The target was the SD repeat-containing cell surface protein of Klebsiella pneumoniae.

Target sequence: MTDVAGNTSGHSPDFVLTVDTTVAPVSDLQVTDDVAQHTGPLTSGGLTNDATPALSGTAEAESTVTIYDGSTVLGTAVADEDGHWRFTPDPLGEGEHRLSTTVTDVAGNTSGHSPDFVLTVDTTVRRSATCR

Starting nanobody, numbered sequentially along the chain: EVQLVESGGGLVQAGGSLRLFCAASGFTSDNYIRAWLRQAPGKRREWVAMIDLSGRITYADSVKDRFTISRDNAKNTVSLQMNSLKPEDTAIYFCAALYFSRDFGVLPELHWGQGTQVTVSS

Co-folded model of the target and the binder:
């Protein structure tokens, strides 16, 4: 019996590969359109002309949430004593963005990435009369 | 290889001050958040102060207004000025850096040094 050590590695589906991730990933990411006339929550896969959407969610209290667009780090937020965090990125470029997060606790455990929230920013969608 | 070396710890009476220093080397990119953590005997490690990539500074409530983190990018050093020290500040203090990779699938990695002991006597 390897012990449990059976948690050391595994290519078998019956064994969880034990990575040192004792911290839960963000599972409740909310992305909110905060442009004045169109505020409100966005749905993953949606289109928006808001290049600076507000991101929020919960994580282990006092942990650091890292926010990504693809592999690019947009920034970090620290979860408060109730586990709440918020982040507003600098303006996102045109096109598709795949937003995700990781959580790092003070012991150095880092969660896996949260599921992608897909957002398409299109600031060139205008009323047809103005495209000329 | 990333290396972080703390210095400046020691024994001090309650109400006193100490300044900790952290020298860093081996960074292969500039995608590091700098922080101080501490661990008191028998307790879990806790963050103390952080400077994120945007330059925002955050302090734990227990040290706010008493501790000041500062950064010298030219020398790749970070310091922690600790004033009005209390016995409950007794701990090993670790300089830390959170690394971010540009490569897909590489999770952020927290590095810290061996630590420097701070002992505050009553």
């Amino acid at each position: 019996m390897t012990d449990v050590a059976g948690n050391t590695s595994g290519h078998s589906p019956d064994f969880v590969l034990t990575v040192d991730t004792t911290v839960a990933p963000v599972s409740d990411l909310q992305v909110t359109d905060d442009v004045a006339q169109h505020t409100g929550p966005l749905t993953s896969g949606g289109l928006t002309n808001d290049a600076t959407p507000a991101l929020s969610g919960t994580a282990e209290a006092e942990s650091t949430v890292t926010i990504y667009d693809g592999s690019t780090v947009l920034g970090t937020a620290v979860a408060d004593e109730d586990g709440h965090w918020r982040f507003t990125p600098d303006p996102l470029g045109e096109g598709e963005h795949r937003l995700s997060t990781t959580v790092t606790d003070v012991a150095g455990n880092t969660s896996g990435h949260s599921p992608d929230f897909v957002l398409t920013v299109d600031t060139t969608v205008r009323r047809s009369a103005t495209c000329r | 290889e990333v290396q972080l070396v703390e210095s400046g710890g020691g024994l001090v009476q309650a109400g006193g001050s100490l300044r900790l220093f952290c020298a860093a080397s081996g960074f292969t990119s500039d995608n590091y958040i700098r922080a101080w953590l501490r661990q008191a005997p028998g307790k879990r490690r806790e963050w103390v102060a952080m400077i994120d990539l945007s330059g925002r500074i955050t302090y734990a409530d227990s040290v706010k207004d008493r501790f000041t983190i500062s950064r010298d990018n030219a020398k790749n050093t970070v310091s922690l000025q600790m004033n009005s020290l209390k016995p409950e500040d007794t701990a090993i203090y670790f300089c830390a850096a959170l690394y971010f990779s540009r490569d897909f699938g590489v999770l952020p990695e927290l590095h810290w040094g061996q630590g420097t002991q701070v002992t505050v006597s009553s």

All structures and outcomes described here were computed, and none was measured in an experiment.

In the first trial, modelling D52->G in the binder's CDR2 suggested poorer binding. Glycine removed a carboxylate and allowed more backbone freedom, but neither design could be placed reliably on the target, so no contact explained the result. The starting design remained the parent, the best design so far and the basis for the next mutation.

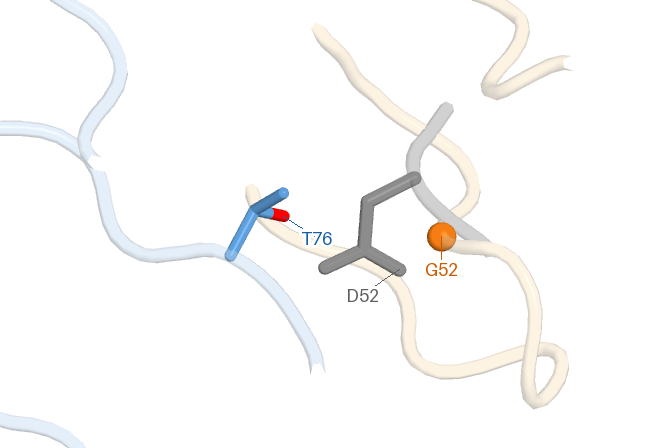
D52->G near target T76, with the old side chain in gray, the new one in orange and the target in blue. The close-ups each come from a single predicted structure, whose polar contacts are dashed; some don't hold up in repeat predictions, and the text doesn't count them.

L98->H, in CDR3, appeared to impair predicted binding. It exchanged an aliphatic side chain for a polar ring, although with the binding geometry still unresolved, the cost could not be traced to any target residue.

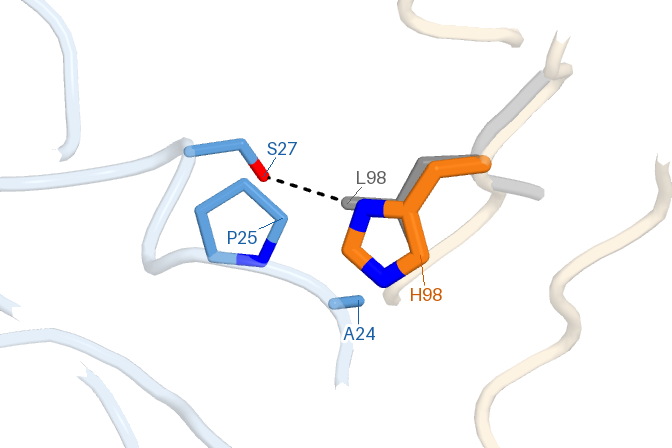
L98->H with target A24, P25 and S27, the old binder superimposed on the new pose.

F100->Q, also in CDR3, probably made a worse binder, according to the prediction. Losing an aromatic ring may have removed useful packing surface, but again there was no dependable complex in which to check. The parent stayed the same.

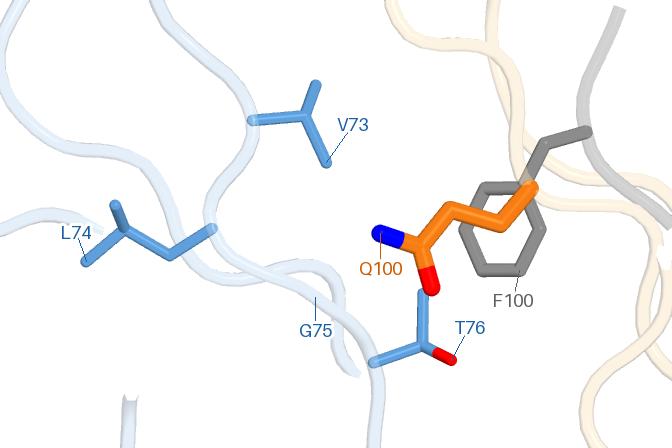
F100->Q with target V73, L74, G75 and T76, the old binder superimposed on the new pose.

Modelling T58->Q, in CDR2, suggested far better binding. Where the threonine version had no settled placement, the glutamine hydrogen-bonded to the backbone of target T76 and V78 and rested against A77 and V78. These residues lie in a strand, whose available backbone groups suit an amide that can both donate and accept hydrogen bonds. Glutamine plausibly reached them where the shorter threonine could not. This variant became the parent.

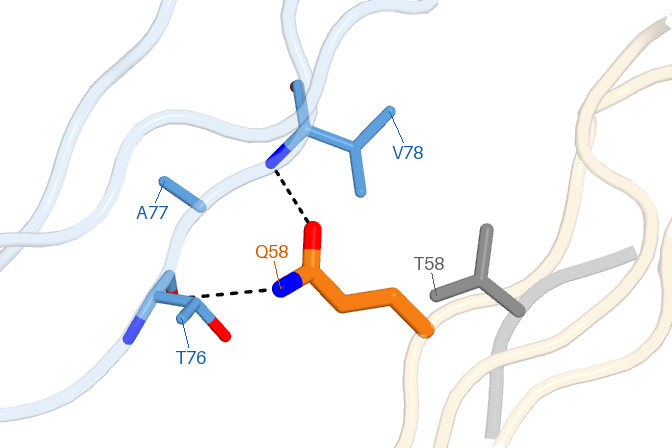
T58->Q beside target T76, A77 and V78.

P108->I, in CDR3, appeared to impair predicted binding severely. The proline had nestled against target Y68, T102 and T110, with a hydrogen bond from its backbone to T110, whereas the variant had no well-defined position on the target. Isoleucine is also nonpolar, so the likelier loss was proline's compact shape or its restraint on the loop.

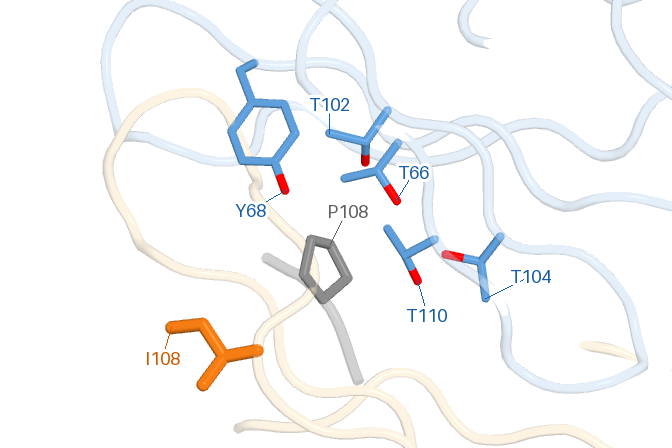
P108->I overlaid on the parent's pose, with target Y68, T102 and T110.

D52->G, tried again now that the binder carried Q58, was predicted to give a far worse binder. The aspartate had only grazed target T76, yet without it the complex could no longer be modelled with confidence. So slight a contact did not explain so large a loss.

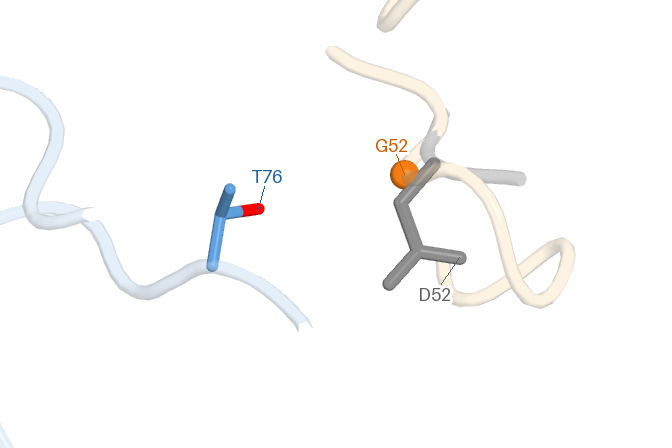
D52->G overlaid on the parent's pose, next to target T76.

Modelling D52->L suggested much poorer binding as well, and the light touch on target T76 again gave way to an uncertain placement. Leucine roughly preserves aspartate's branched shape, so its failure alongside glycine hinted that the polar group mattered, perhaps for organizing CDR2.

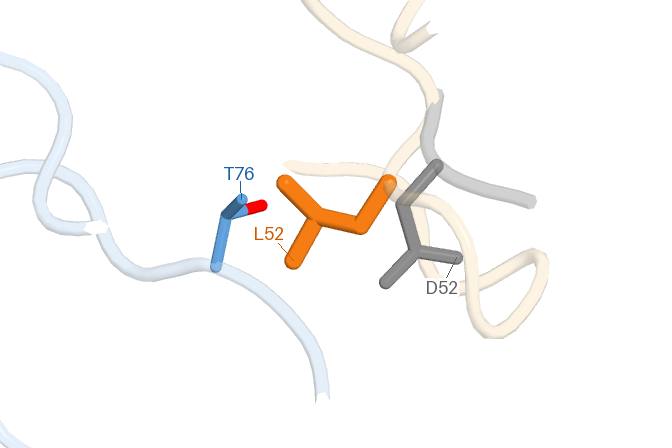
D52->L overlaid on the parent's pose, next to target T76.

Q58->E appeared to weaken predicted binding. Glutamine's hydrogen bonds to the backbone of target T76 and V78 disappeared, as did its packing against A77 and V78, leaving glutamate just brushing T76. The two side chains are nearly the same shape, but a carboxylate cannot donate a hydrogen bond and is costly to remove from water, which probably made it a poor partner for this strand.

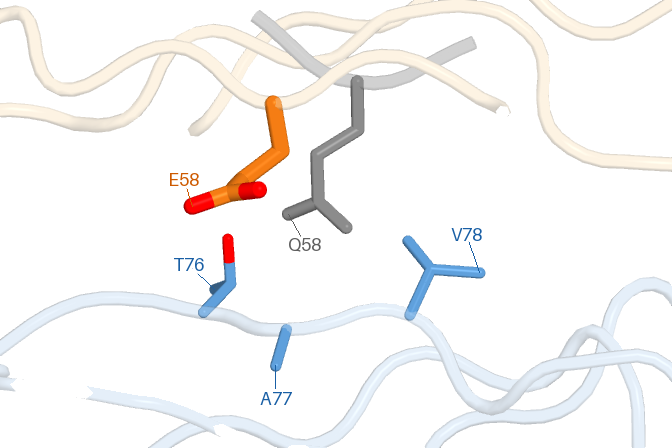
Q58->E beside target T76, A77 and V78.

R102->D, in CDR3, probably made a better binder, by the prediction. The arginine's backbone had hydrogen-bonded to target S71, while the aspartate kept no consistent contact, so the contacts did not account for the gain. An effect of charge or loop conformation was possible. The mutation was carried forward with T58->Q.

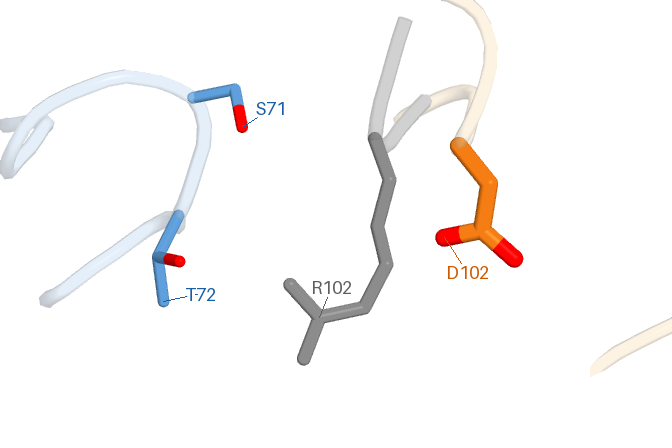
R102->D near target S71 and T72.

Modelling I33->N, in CDR1, suggested better binding. Isoleucine had simply leaned on target T76, whereas asparagine formed a hydrogen bond with it. Binder D52 also gained a hydrogen bond to the T76 backbone, and binder F100 came to pack against the same residue. Threonine offers a hydroxyl as well as a methyl group, and a small polar partner may have satisfied it while letting the neighbouring loops settle closer. This variant became the parent.

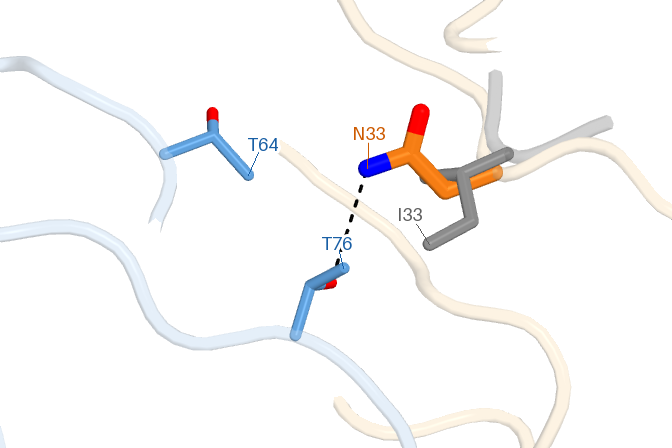
I33->N near target T64 and T76.

L98->N appeared to impair predicted binding greatly. Leucine had lain against target T64 and T104, and the asparagine variant could not be positioned reliably. Together with the earlier histidine result, this suggested that the position needed a nonpolar side chain, presumably to cover the threonine methyl groups. Asparagine had helped beside one target threonine, but the benefit did not transfer to these two.

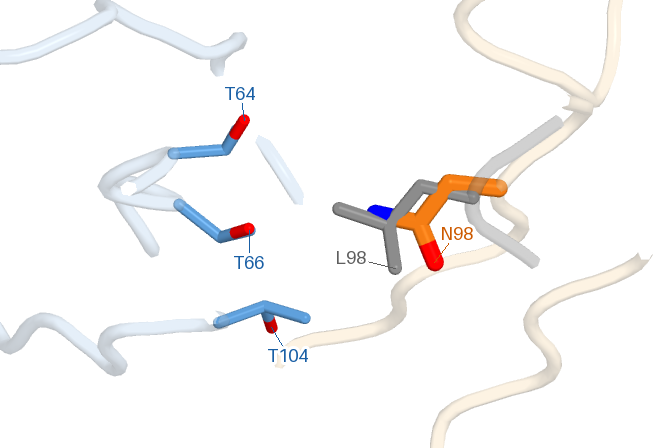
L98->N overlaid on the parent's pose, with target T64, T66 and T104.

D52->E was predicted to make a worse binder. Glutamate kept the hydrogen bond to the backbone of target T76 and added another to that residue. Elsewhere, binder R44 gained a salt bridge with target E60, binder R45 a hydrogen bond to the backbone of target V106, and binder W112 contact with target G108. However, binder M50 and Q58 lost their packing against target T76 and V78, respectively, and binder R56 lost its hydrogen bond to the backbone of target T88. The extra methylene seemed to have shifted the binder, giving up CDR2 contacts worth more than the new ones.

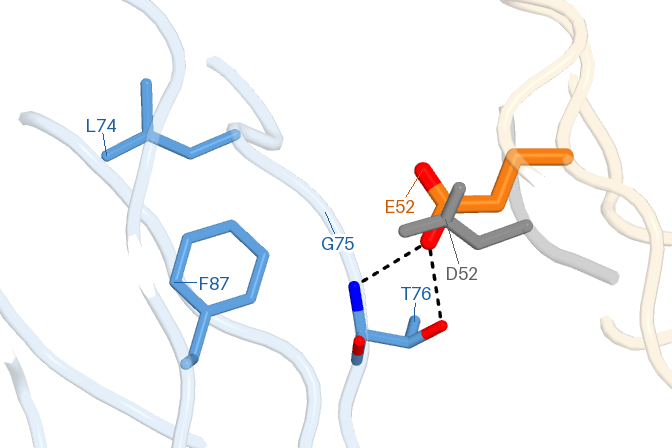
D52->E among target L74, G75, T76 and F87.

Modelling L110->W, in CDR3, suggested poorer binding. Leucine had fitted against target loop residues V106 and G108, whereas tryptophan hydrogen-bonded to the backbone of target D105. Binder L37 and W47 picked up contacts with target V106 and E62, respectively, but binder M50 again parted from target T76. The large ring probably could not occupy leucine's place without disturbing the wider fit.

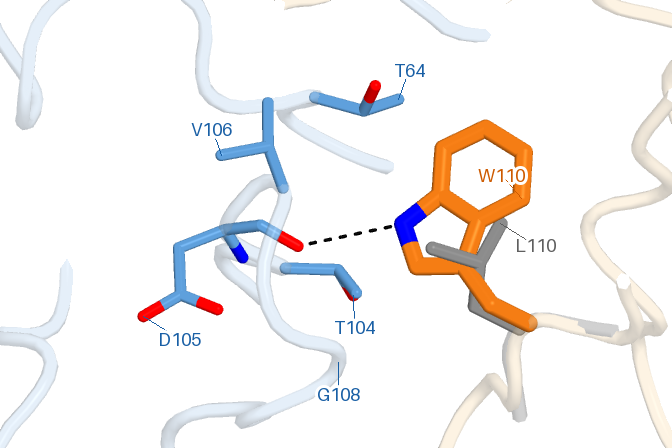
L110->W with target T104, D105, V106 and G108.

Q58->I appeared to reduce predicted binding. Isoleucine preserved the packing against target A77 and V78, but could not make the hydrogen bond that glutamine formed with the V78 backbone. Binder M50 also moved from target T76 to T64. With threonine and glutamate having fared worse than glutamine too, the position seemed to need both reach and a neutral amide.

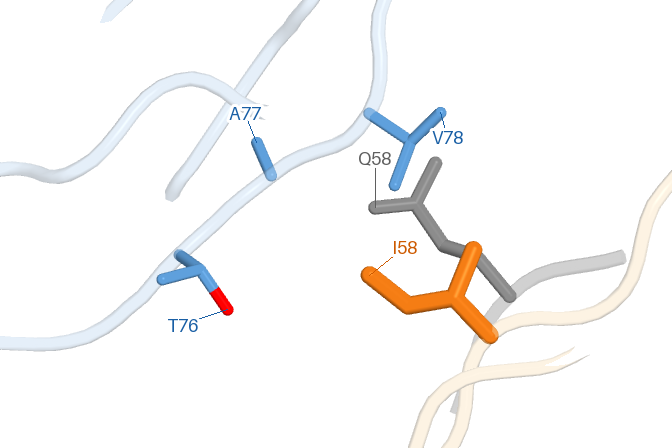
Q58->I beside target T76, A77 and V78.

S54->Y, in CDR2, was probably a neutral change for predicted binding. Serine had made only glancing contact with target L74 and D90. Tyrosine lay across target L74 and G75 and hydrogen-bonded to the V73 backbone, while binder W47 gained packing against target E62. Binder R56, however, lost its hydrogen bond to the backbone of target T88. The gains and the loss may have cancelled, and the parent was retained.

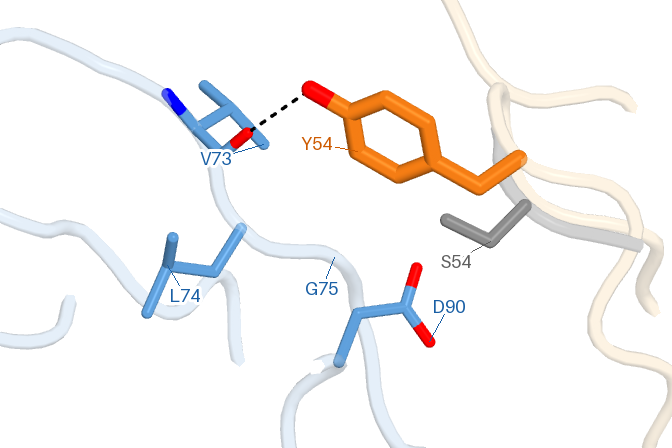
S54->Y with target V73, L74, G75 and D90.

The best design in the series carried I33->N/T58->Q/R102->D. It was predicted to bind far better than the starting design, through a confidently modelled interface.

Final sequence: EVQLVESGGGLVQAGGSLRLFCAASGFTSDNYNRAWLRQAPGKRREWVAMIDLSGRIQYADSVKDRFTISRDNAKNTVSLQMNSLKPEDTAIYFCAALYFSDDFGVLPELHWGQGTQVTVSS

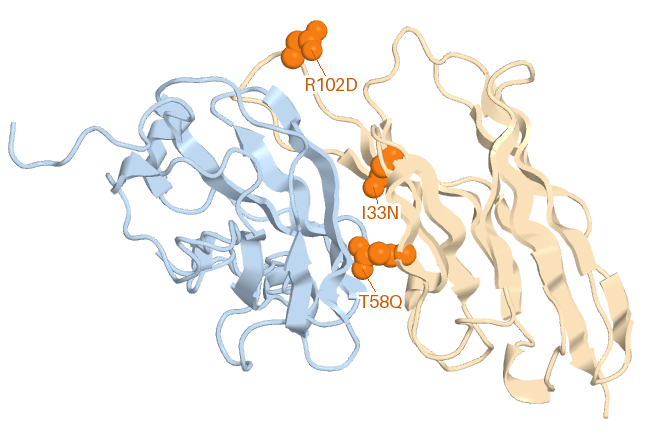
The whole final complex, with the target in pale blue, the binder in pale orange and the side chains of I33->N/T58->Q/R102->D as orange spheres.

Overall, the predictions favored a binder that met the target strand from T76 to V78 with polar side chains of the right length: asparagine at binder position 33 for T76, aspartate at 52 for the T76 backbone, and glutamine at 58 for the V78 backbone. Around these, binder M50 covered target T76 and V78, and binder R56 reached target F87 and T88 and formed a salt bridge with D90, although neither binder position was mutated.

In CDR3, the predictions favored nonpolar side chains of a fitting shape: leucine at 98 against target T64 and T104, phenylalanine at 100 against target T66, V73 and T76, proline at 108 with its backbone bonded to target T110, and leucine at 110 against target V106 and G108. Aspartate was preferred to arginine at 102 for reasons that remained unclear, and position 54 tolerated serine or tyrosine. The predictions argued against polar replacements at 98 or 100, giving up the proline at 108, the aspartate at 52 or the amide at 58, and adding bulk at 110. New contacts brought no predicted benefit when they came at the expense of the existing CDR2 contacts.